How does a small protein grip a surface that offers few large, greasy side chains? This site, on a secreted protein from Xanthomonas, is mostly helical and rich in charged and polar residues, with glycines that leave stretches of backbone exposed. Water is a good partner for such groups, and a binder has to compete with it.

The target sequence: MYKNRGHLLLSLLLIGAAGPAAANECGLDKPVRVDIPAQMIGSALKEWSRQTGCVVRLDPKITNPGRSQPVQGTLNTQESIYSLLAGAHLEATPTNDYSAGNVATLVFVVDDEQGRYFGERTERIESQITALEHKKKIDKRKLAAYRKKNLDVANTVSAEINRQSHLDPGTRITAVDQLNHIETGLKKMKAQAVASRR

The starting design, a 75-residue helical minibinder: MKKQIEKMLKFLEENKDKLSKEDKETFEHWKSLYEQVKNTNNKQGLGFLWYQIASLVSKVLGIPFEEVEKIVRKL

Predicted complex (target, then binder):
């Protein structure tokens, strides 16, 4: 099984069950067997996703995230991604994926500099709204509602950061979920406007 | 960061008439928040404000945010 682990096991994978095959359904609280050598974080996250069955997304603004820690053994699934990212100035945030019309668990990996992360993300959403605002086929009431939701997130995040210099995990998770929802809605509006063009 | 924010706030104050009513209110809100955090060690608060204030500069200049970001990073 997983023994002494890291580099030797990478070269000599155990037969059968040692393939920590992605048959696992994602359960962040479940024990999972993983064997992930230290590597570039993008590759490490892909391998983590394959071994755990969890969907993972690295914030695309993070272009040089560095290297992971090695993670080997049977661990709580959520703890395994924390171990993988240890020392990399990244945070794993469970959130929702709205892209298919169903809600699914996603682990979103972001910069641990949360002020910059949320500041940039809410700005980018505002820029997307501004770009759509002038299009003739856009539902302006729906766009205004997304603008308000984005401002509500920005105000909530800024108030907590101003008070205590960081976000509690619950606030962070809720804020990421709300921004994911807004972005999904804006992508749908943009796609529908293009498709209905006469 | 503080230097960049203060230059952007000065620019926005001098060009406030180019903002919509809603964006003027947003400007005053972020300016007030900056005054609360500028003399603290609240790096997260300053990092958040940088983007919000730069977004207003982009609206005043009528250029994409990415161009404002390039200009401000050189300050």
């Amino acid at each position: 099984m997983y023994k002494n682990r890291g580099h030797l096991l990478l070269s000599l994978l155990l037969i059968g069950a040692a393939g920590p095959a992605a048959a696992n359904e994602c359960g962040l609280d479940k024990p999972v067997r993983v064997d992930i050598p230290a590597q570039m974080i993008g590759s490490a996250l892909k391998e983590w996703s394959r071994q755990t069955g969890c969907v993972v997304r690295l914030d695309p603004k993070i272009t040089n995230p560095g290297r992971s820690q090695p993670v080997q053994g049977t661990l709580n699934t959520q703890e395994s991604i924390y171990s993988l990212l240890a020392g990399a100035h990244l945070e794993a945030t469970p959130t929702n994926d709205y892209s298919a019309g169903n809600v699914a668990t996603l682990v979103f990996v972001v910069d641990d500099e949360q002020g910059r992360y949320f500041g940039e993300r809410t700005e980018r959403i505002e820029s997307q709204i501004t770009a759509l605002e002038h299009k003739k086929k856009i539902d302006k009431r729906k766009l205004a509602a997304y603008r308000k939701k984005n401002l509500d997130v920005a105000n909530t995040v800024s108030a907590e950061i101003n008070r205590q210099s960081h976000l509690d995990p619950g606030t962070r998770i809720t804020a990421v979920d709300q921004l994911n929802h807004i972005e999904t809605g804006l992508k749908k509006m943009k796609a529908q406007a293009v498709a209905s063009r006469r | 960061m503080k230097k960049q924010i203060e230059k952007m706030l000065k620019f926005l104050e001098e060009n406030k008439d180019k903002l919509s009513k809603e964006d003027k209110e947003t400007f005053e809100h972020w300016k007030s928040l900056y005054e609360q955090v500028k003399n603290t060690n609240n790096k997260q608060g300053l990092g958040f404000l940088w983007y919000q204030i730069a977004s207003l500069v982009s609206k005043v200049l009528g250029i994409p945010f990415e161009e404002v970001e390039k200009i401000v990073r050189k300050l």

All structures and effects described here are a model's predictions, plausible but never checked by measurement. Each variant is compared with the reference, the best design so far, which is initially the starting design.

Should we worry that changing the binder's phenylalanine 65 to leucine might wreck binding?

Result: Yes, binding is predicted to worsen sharply. Phe65, on helix 4, rests against the target's Glu123, and with leucine the model finds no convincing placement for the binder. A flat ring may cover the glutamate's carbon stem better than a smaller, branched side chain.

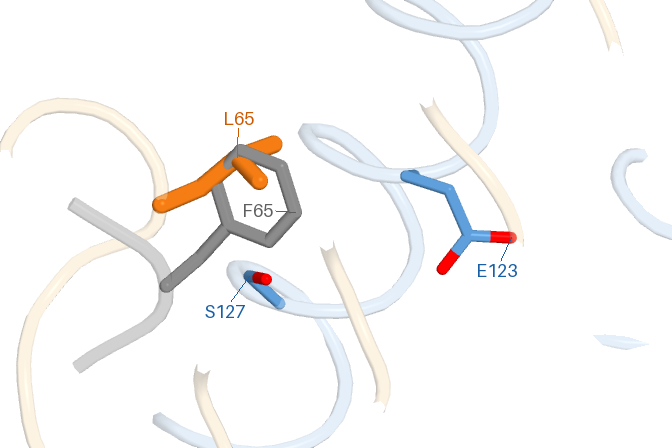
Phenylalanine 65 to leucine, with the old side chain gray, the new one orange, and target residues Glu123 and Ser127 blue. Dashes in these pictures mark polar contacts in a single prediction; the text goes by what most predictions agree on, which may be fewer bonds.

How does tryptophan 30 to lysine change affinity for the target?

Result: It probably lowers it. Trp30, on binder helix 2, lies over the target's Ala154 and Ser158, whereas lysine finds no lasting partner. The binder shifts, gaining polar links to target Glu123 and Arg124 but losing hydrogen bonds to Gly119, Thr122 and Asn162. The broad ring likely helps hold the binder in register.

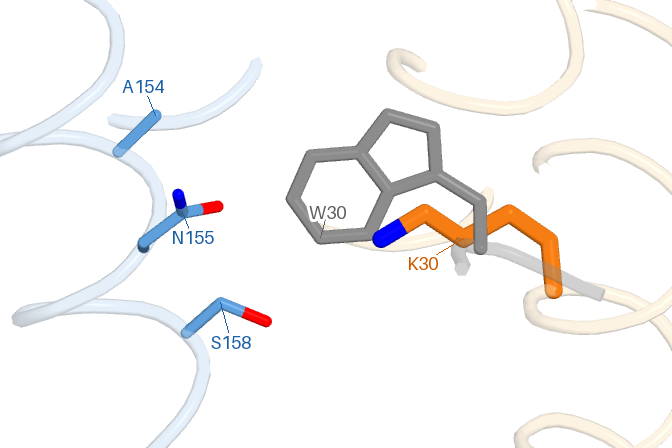
Tryptophan 30 to lysine, beside target Ala154, Asn155 and Ser158.

Does glutamine 52 to histidine reduce the binder's affinity?

Result: Yes, predicted affinity falls steeply. From helix 3, Gln52 hydrogen-bonds to the target's Thr122 and the backbone of Gly119. Histidine leaves the docking uncertain, perhaps because its rigid ring cannot reproduce the flexible amide's reach.

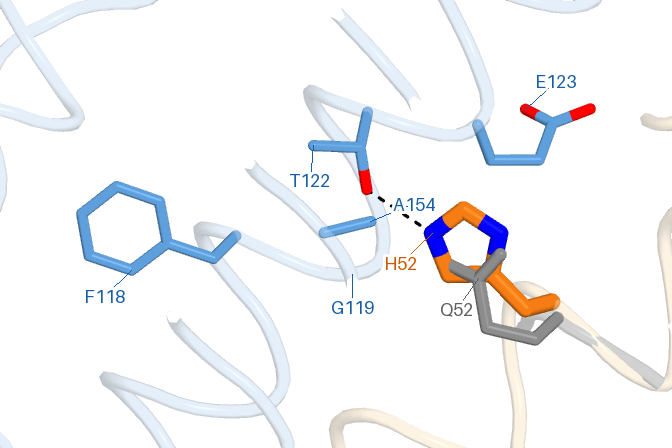
Glutamine 52 to histidine, among target residues including Gly119, Thr122 and Glu123.

Is there reason to fear that histidine 29 to isoleucine will hurt binding?

Result: Yes, binding is expected to weaken. Either side chain on binder helix 2 only grazes the target's Asn155. In the variant, binder Asp23 also sits near target Glu126, a possible repulsion, but the contacts at position 29 do not explain the loss.

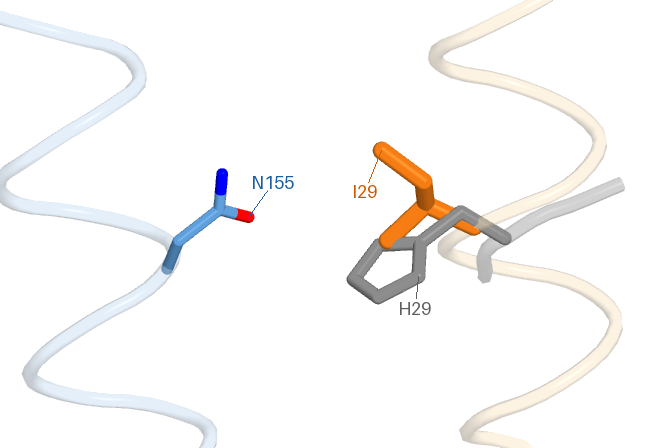
Histidine 29 to isoleucine, next to target Asn155.

What does tyrosine 51 to aspartate do to affinity?

Result: It probably lowers it a great deal. Tyr51, on binder helix 3, spreads across the target's Arg116, Gly119 and Glu120, and without it no reliable complex emerges. Aspartate likely costs that coverage while bringing a negative charge toward Glu120.

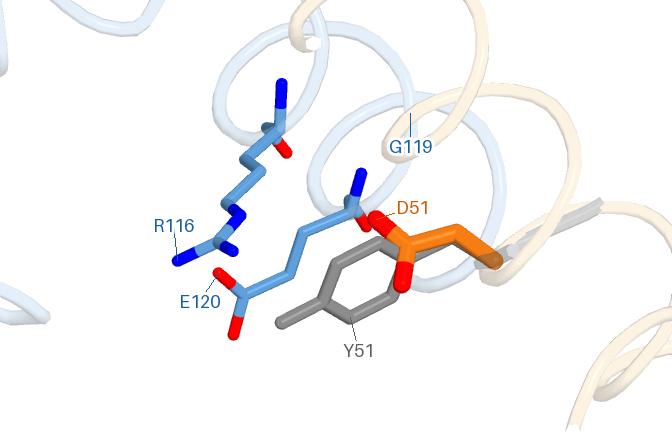
Tyrosine 51 to aspartate, overlaid on the reference pose with target Arg116, Gly119 and Glu120.

Does serine 55 to arginine weaken binding?

Result: Yes, severely, according to the model. Ser55, on binder helix 3, just brushes the target's Glu123 and Glu126. Arginine looks like a natural partner for those acids, yet the variant has no dependable bound position. Its bulk may be the trouble, though the contacts leave this unresolved.

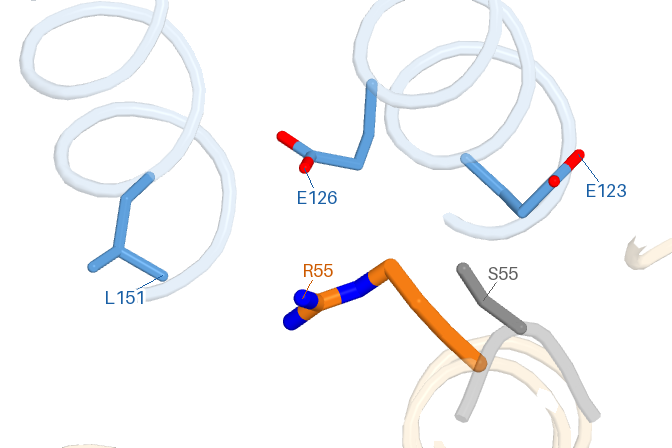
Serine 55 to arginine, near target Glu123, Glu126 and Leu151.

Should we be concerned about asparagine 42 to tyrosine?

Result: Yes, binding is predicted to be far worse. Asn42, in a binder loop, hydrogen-bonds to the backbone of target Ile161 and leans on Ser165. With tyrosine the binder's placement becomes doubtful, plausibly because a long aromatic side chain cannot mimic that compact amide.

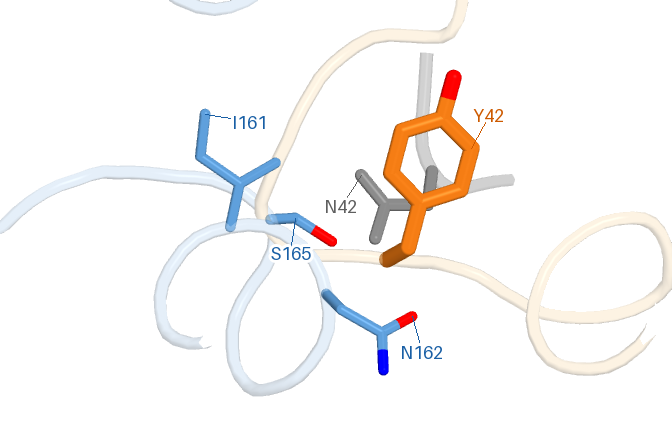
Asparagine 42 to tyrosine, overlaid on the reference pose with target Ile161, Asn162 and Ser165.

How does affinity respond to phenylalanine 48 to serine?

Result: It is predicted to plunge. Phe48, on binder helix 3, nestles between target helices, touching Gly115, Phe118 and Gly119 on one side and Ala154, Val157 and Ser158 on the other. Serine yields no credible docking, presumably because it leaves this largely nonpolar hollow empty.

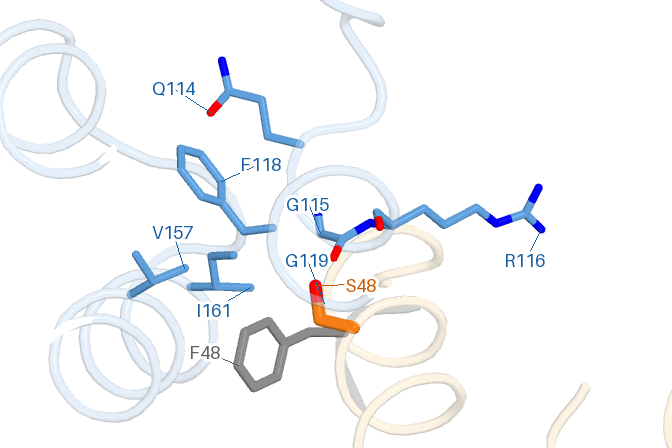
Phenylalanine 48 to serine, overlaid on the reference pose with target residues including Gly115, Phe118, Gly119 and Val157.

Does lysine 59 to alanine cost the binder affinity?

Result: Yes, the computed loss is large. Lys59, on helix 3, lies against the target's Glu126 and forms a salt bridge with it, although the target's positive Arg147 is close. Alanine leaves the complex poorly defined, suggesting that the pairing outweighs the repulsion.

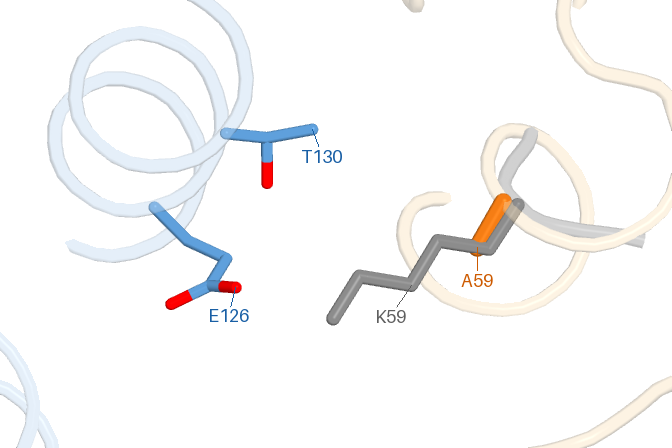
Lysine 59 to alanine, overlaid on the reference pose with target Glu126 and Thr130.

Might asparagine 42 to alanine spoil binding?

Result: Yes, binding is predicted to suffer badly. Alanine has no side-chain amide to offer the backbone of target Ile161, and the model cannot place the binder with any certainty. Since both small and large replacements fare poorly in this loop, asparagine's own chemistry seems to matter.

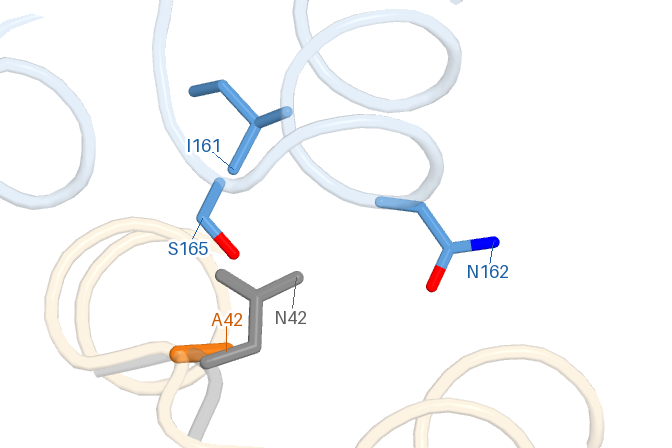
Asparagine 42 to alanine, overlaid on the reference pose with target Ile161, Asn162 and Ser165.

How does glutamine 36 to methionine affect affinity?

Result: It probably lowers it greatly. Gln36, on binder helix 2, hydrogen-bonds to the target's Asn162. Methionine is similar in size but gives no trustworthy arrangement, which hints that polarity is useful here.

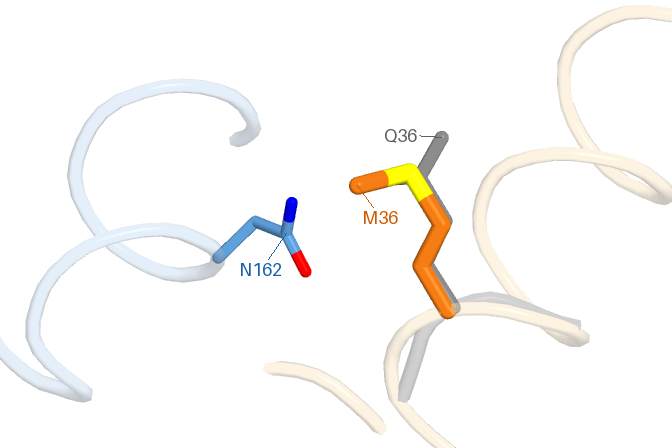
Glutamine 36 to methionine, overlaid on the reference pose with target Asn162.

Does glycine 47 to threonine reduce affinity?

Result: No, predicted affinity rises greatly. Gly47, on binder helix 3, hardly reaches the target's Gly115 and Arg116, while threonine packs against both, probably filling a gap. Elsewhere, binder Trp30 gains contact with target Asn155, and binder Asn42 and Tyr51 gain hydrogen bonds to Ser165 and Glu120, respectively. In exchange, target Asn162 loses its packing with Leu33 and its bond to Gln36, and target Gly119 loses its bond to Gln52. This variant becomes the reference.

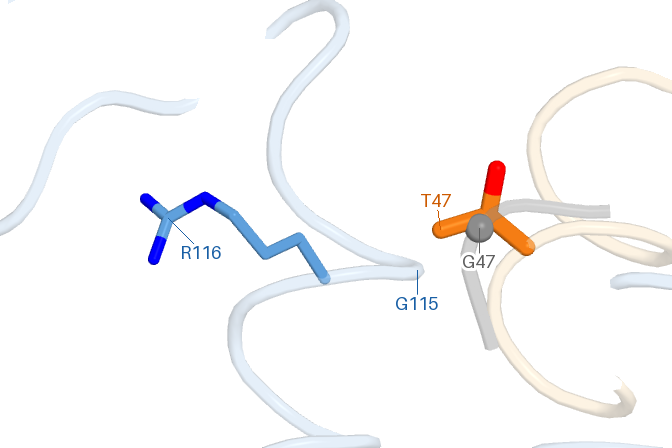
Glycine 47 to threonine, beside target Gly115 and Arg116.

Should we worry that glutamine 44 to asparagine might damage binding?

Result: No, it should enhance it, the model predicts. In the reference, Gln44 on binder helix 3 hydrogen-bonds to the target backbone at Asp112, Gln114 and Gly115, and rests on Asp112. Asparagine bonds to the backbone at Asp111, Gln114, Gly115 and Ser165, and adds packing against Gln114, Gly115 and Ile161. The shorter amide seems to fit more snugly, although binder Asn42 gives up its bond to Ser165. The mutation joins Thr47 in the reference.

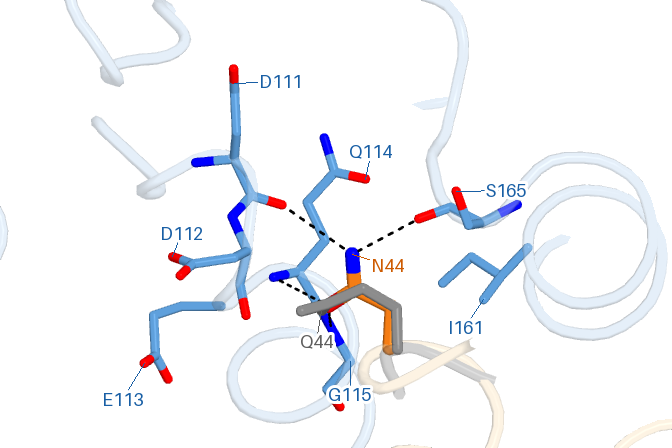
Glutamine 44 to asparagine, among target residues including Asp111, Gln114, Gly115, Ile161 and Ser165.

What happens to affinity with phenylalanine 48 to tryptophan?

Result: It probably drops sharply. The binder's Phe48 occupies the hollow lined by target Gly115, Phe118, Gly119 and Val157, and with tryptophan no clear binding mode remains. Taken with the serine variant, this suggests a space closely matched to a phenyl ring.

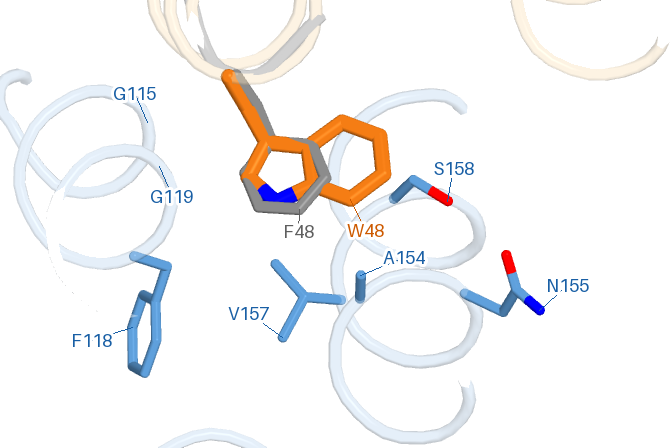
Phenylalanine 48 to tryptophan, overlaid on the reference pose with target residues including Phe118, Ala154, Val157 and Ser158.

Does leucine 33 to glutamine lower the binder's affinity?

Result: No, it is predicted to raise it. In the reference, Leu33 on helix 2 only skims the target's Ser158 and Asn162. Glutamine hydrogen-bonds to both, and its backbone also bonds to Asn162. An amide likely suits these polar neighbors better than a hydrocarbon does, and the mutation is kept.

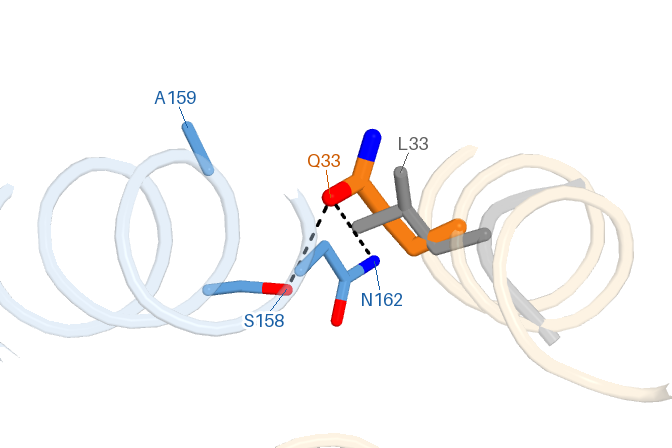
Leucine 33 to glutamine, near target Ser158, Ala159 and Asn162.

The best design overall combines glycine 47 to threonine, glutamine 44 to asparagine and leucine 33 to glutamine. Its interface is modelled with confidence, and it is predicted to bind far better than the starting design.

The final sequence: MKKQIEKMLKFLEENKDKLSKEDKETFEHWKSQYEQVKNTNNKNGLTFLWYQIASLVSKVLGIPFEEVEKIVRKL

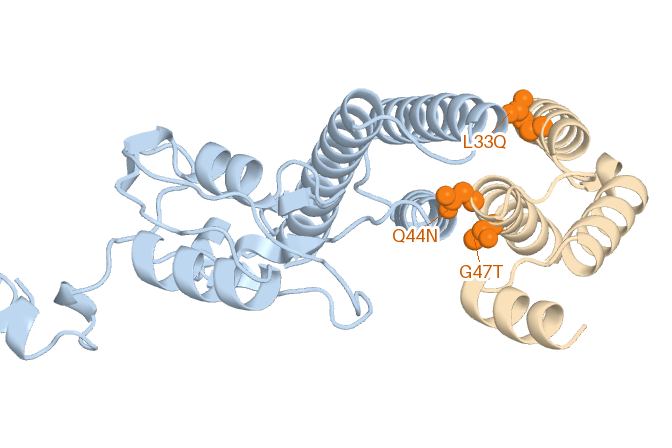
The whole final complex, with the target pale blue, the binder pale orange, and side chains that differ from the start as orange spheres.

For this target, the predictions favor a binder with closely fitted aromatic rings surrounded by polar partners. On the binder, that means phenylalanine at 48 between the target's helices, supported by Trp30, Tyr51 and Phe65, with threonine at 47 covering target Gly115 and Arg116. They favor asparagines at 42 and 44 to meet exposed target backbone, glutamines at 33 and 52 to bond with polar side chains, and lysine at 59 opposite target Glu126. Binder His29, which bonds to target Asn155 in the final model, and Gln36 are both preferred over the nonpolar replacements tried. The predictions argue against shrinking or enlarging the ring at 48, giving up the other aromatics, or placing arginine at 55 simply because acids lie nearby.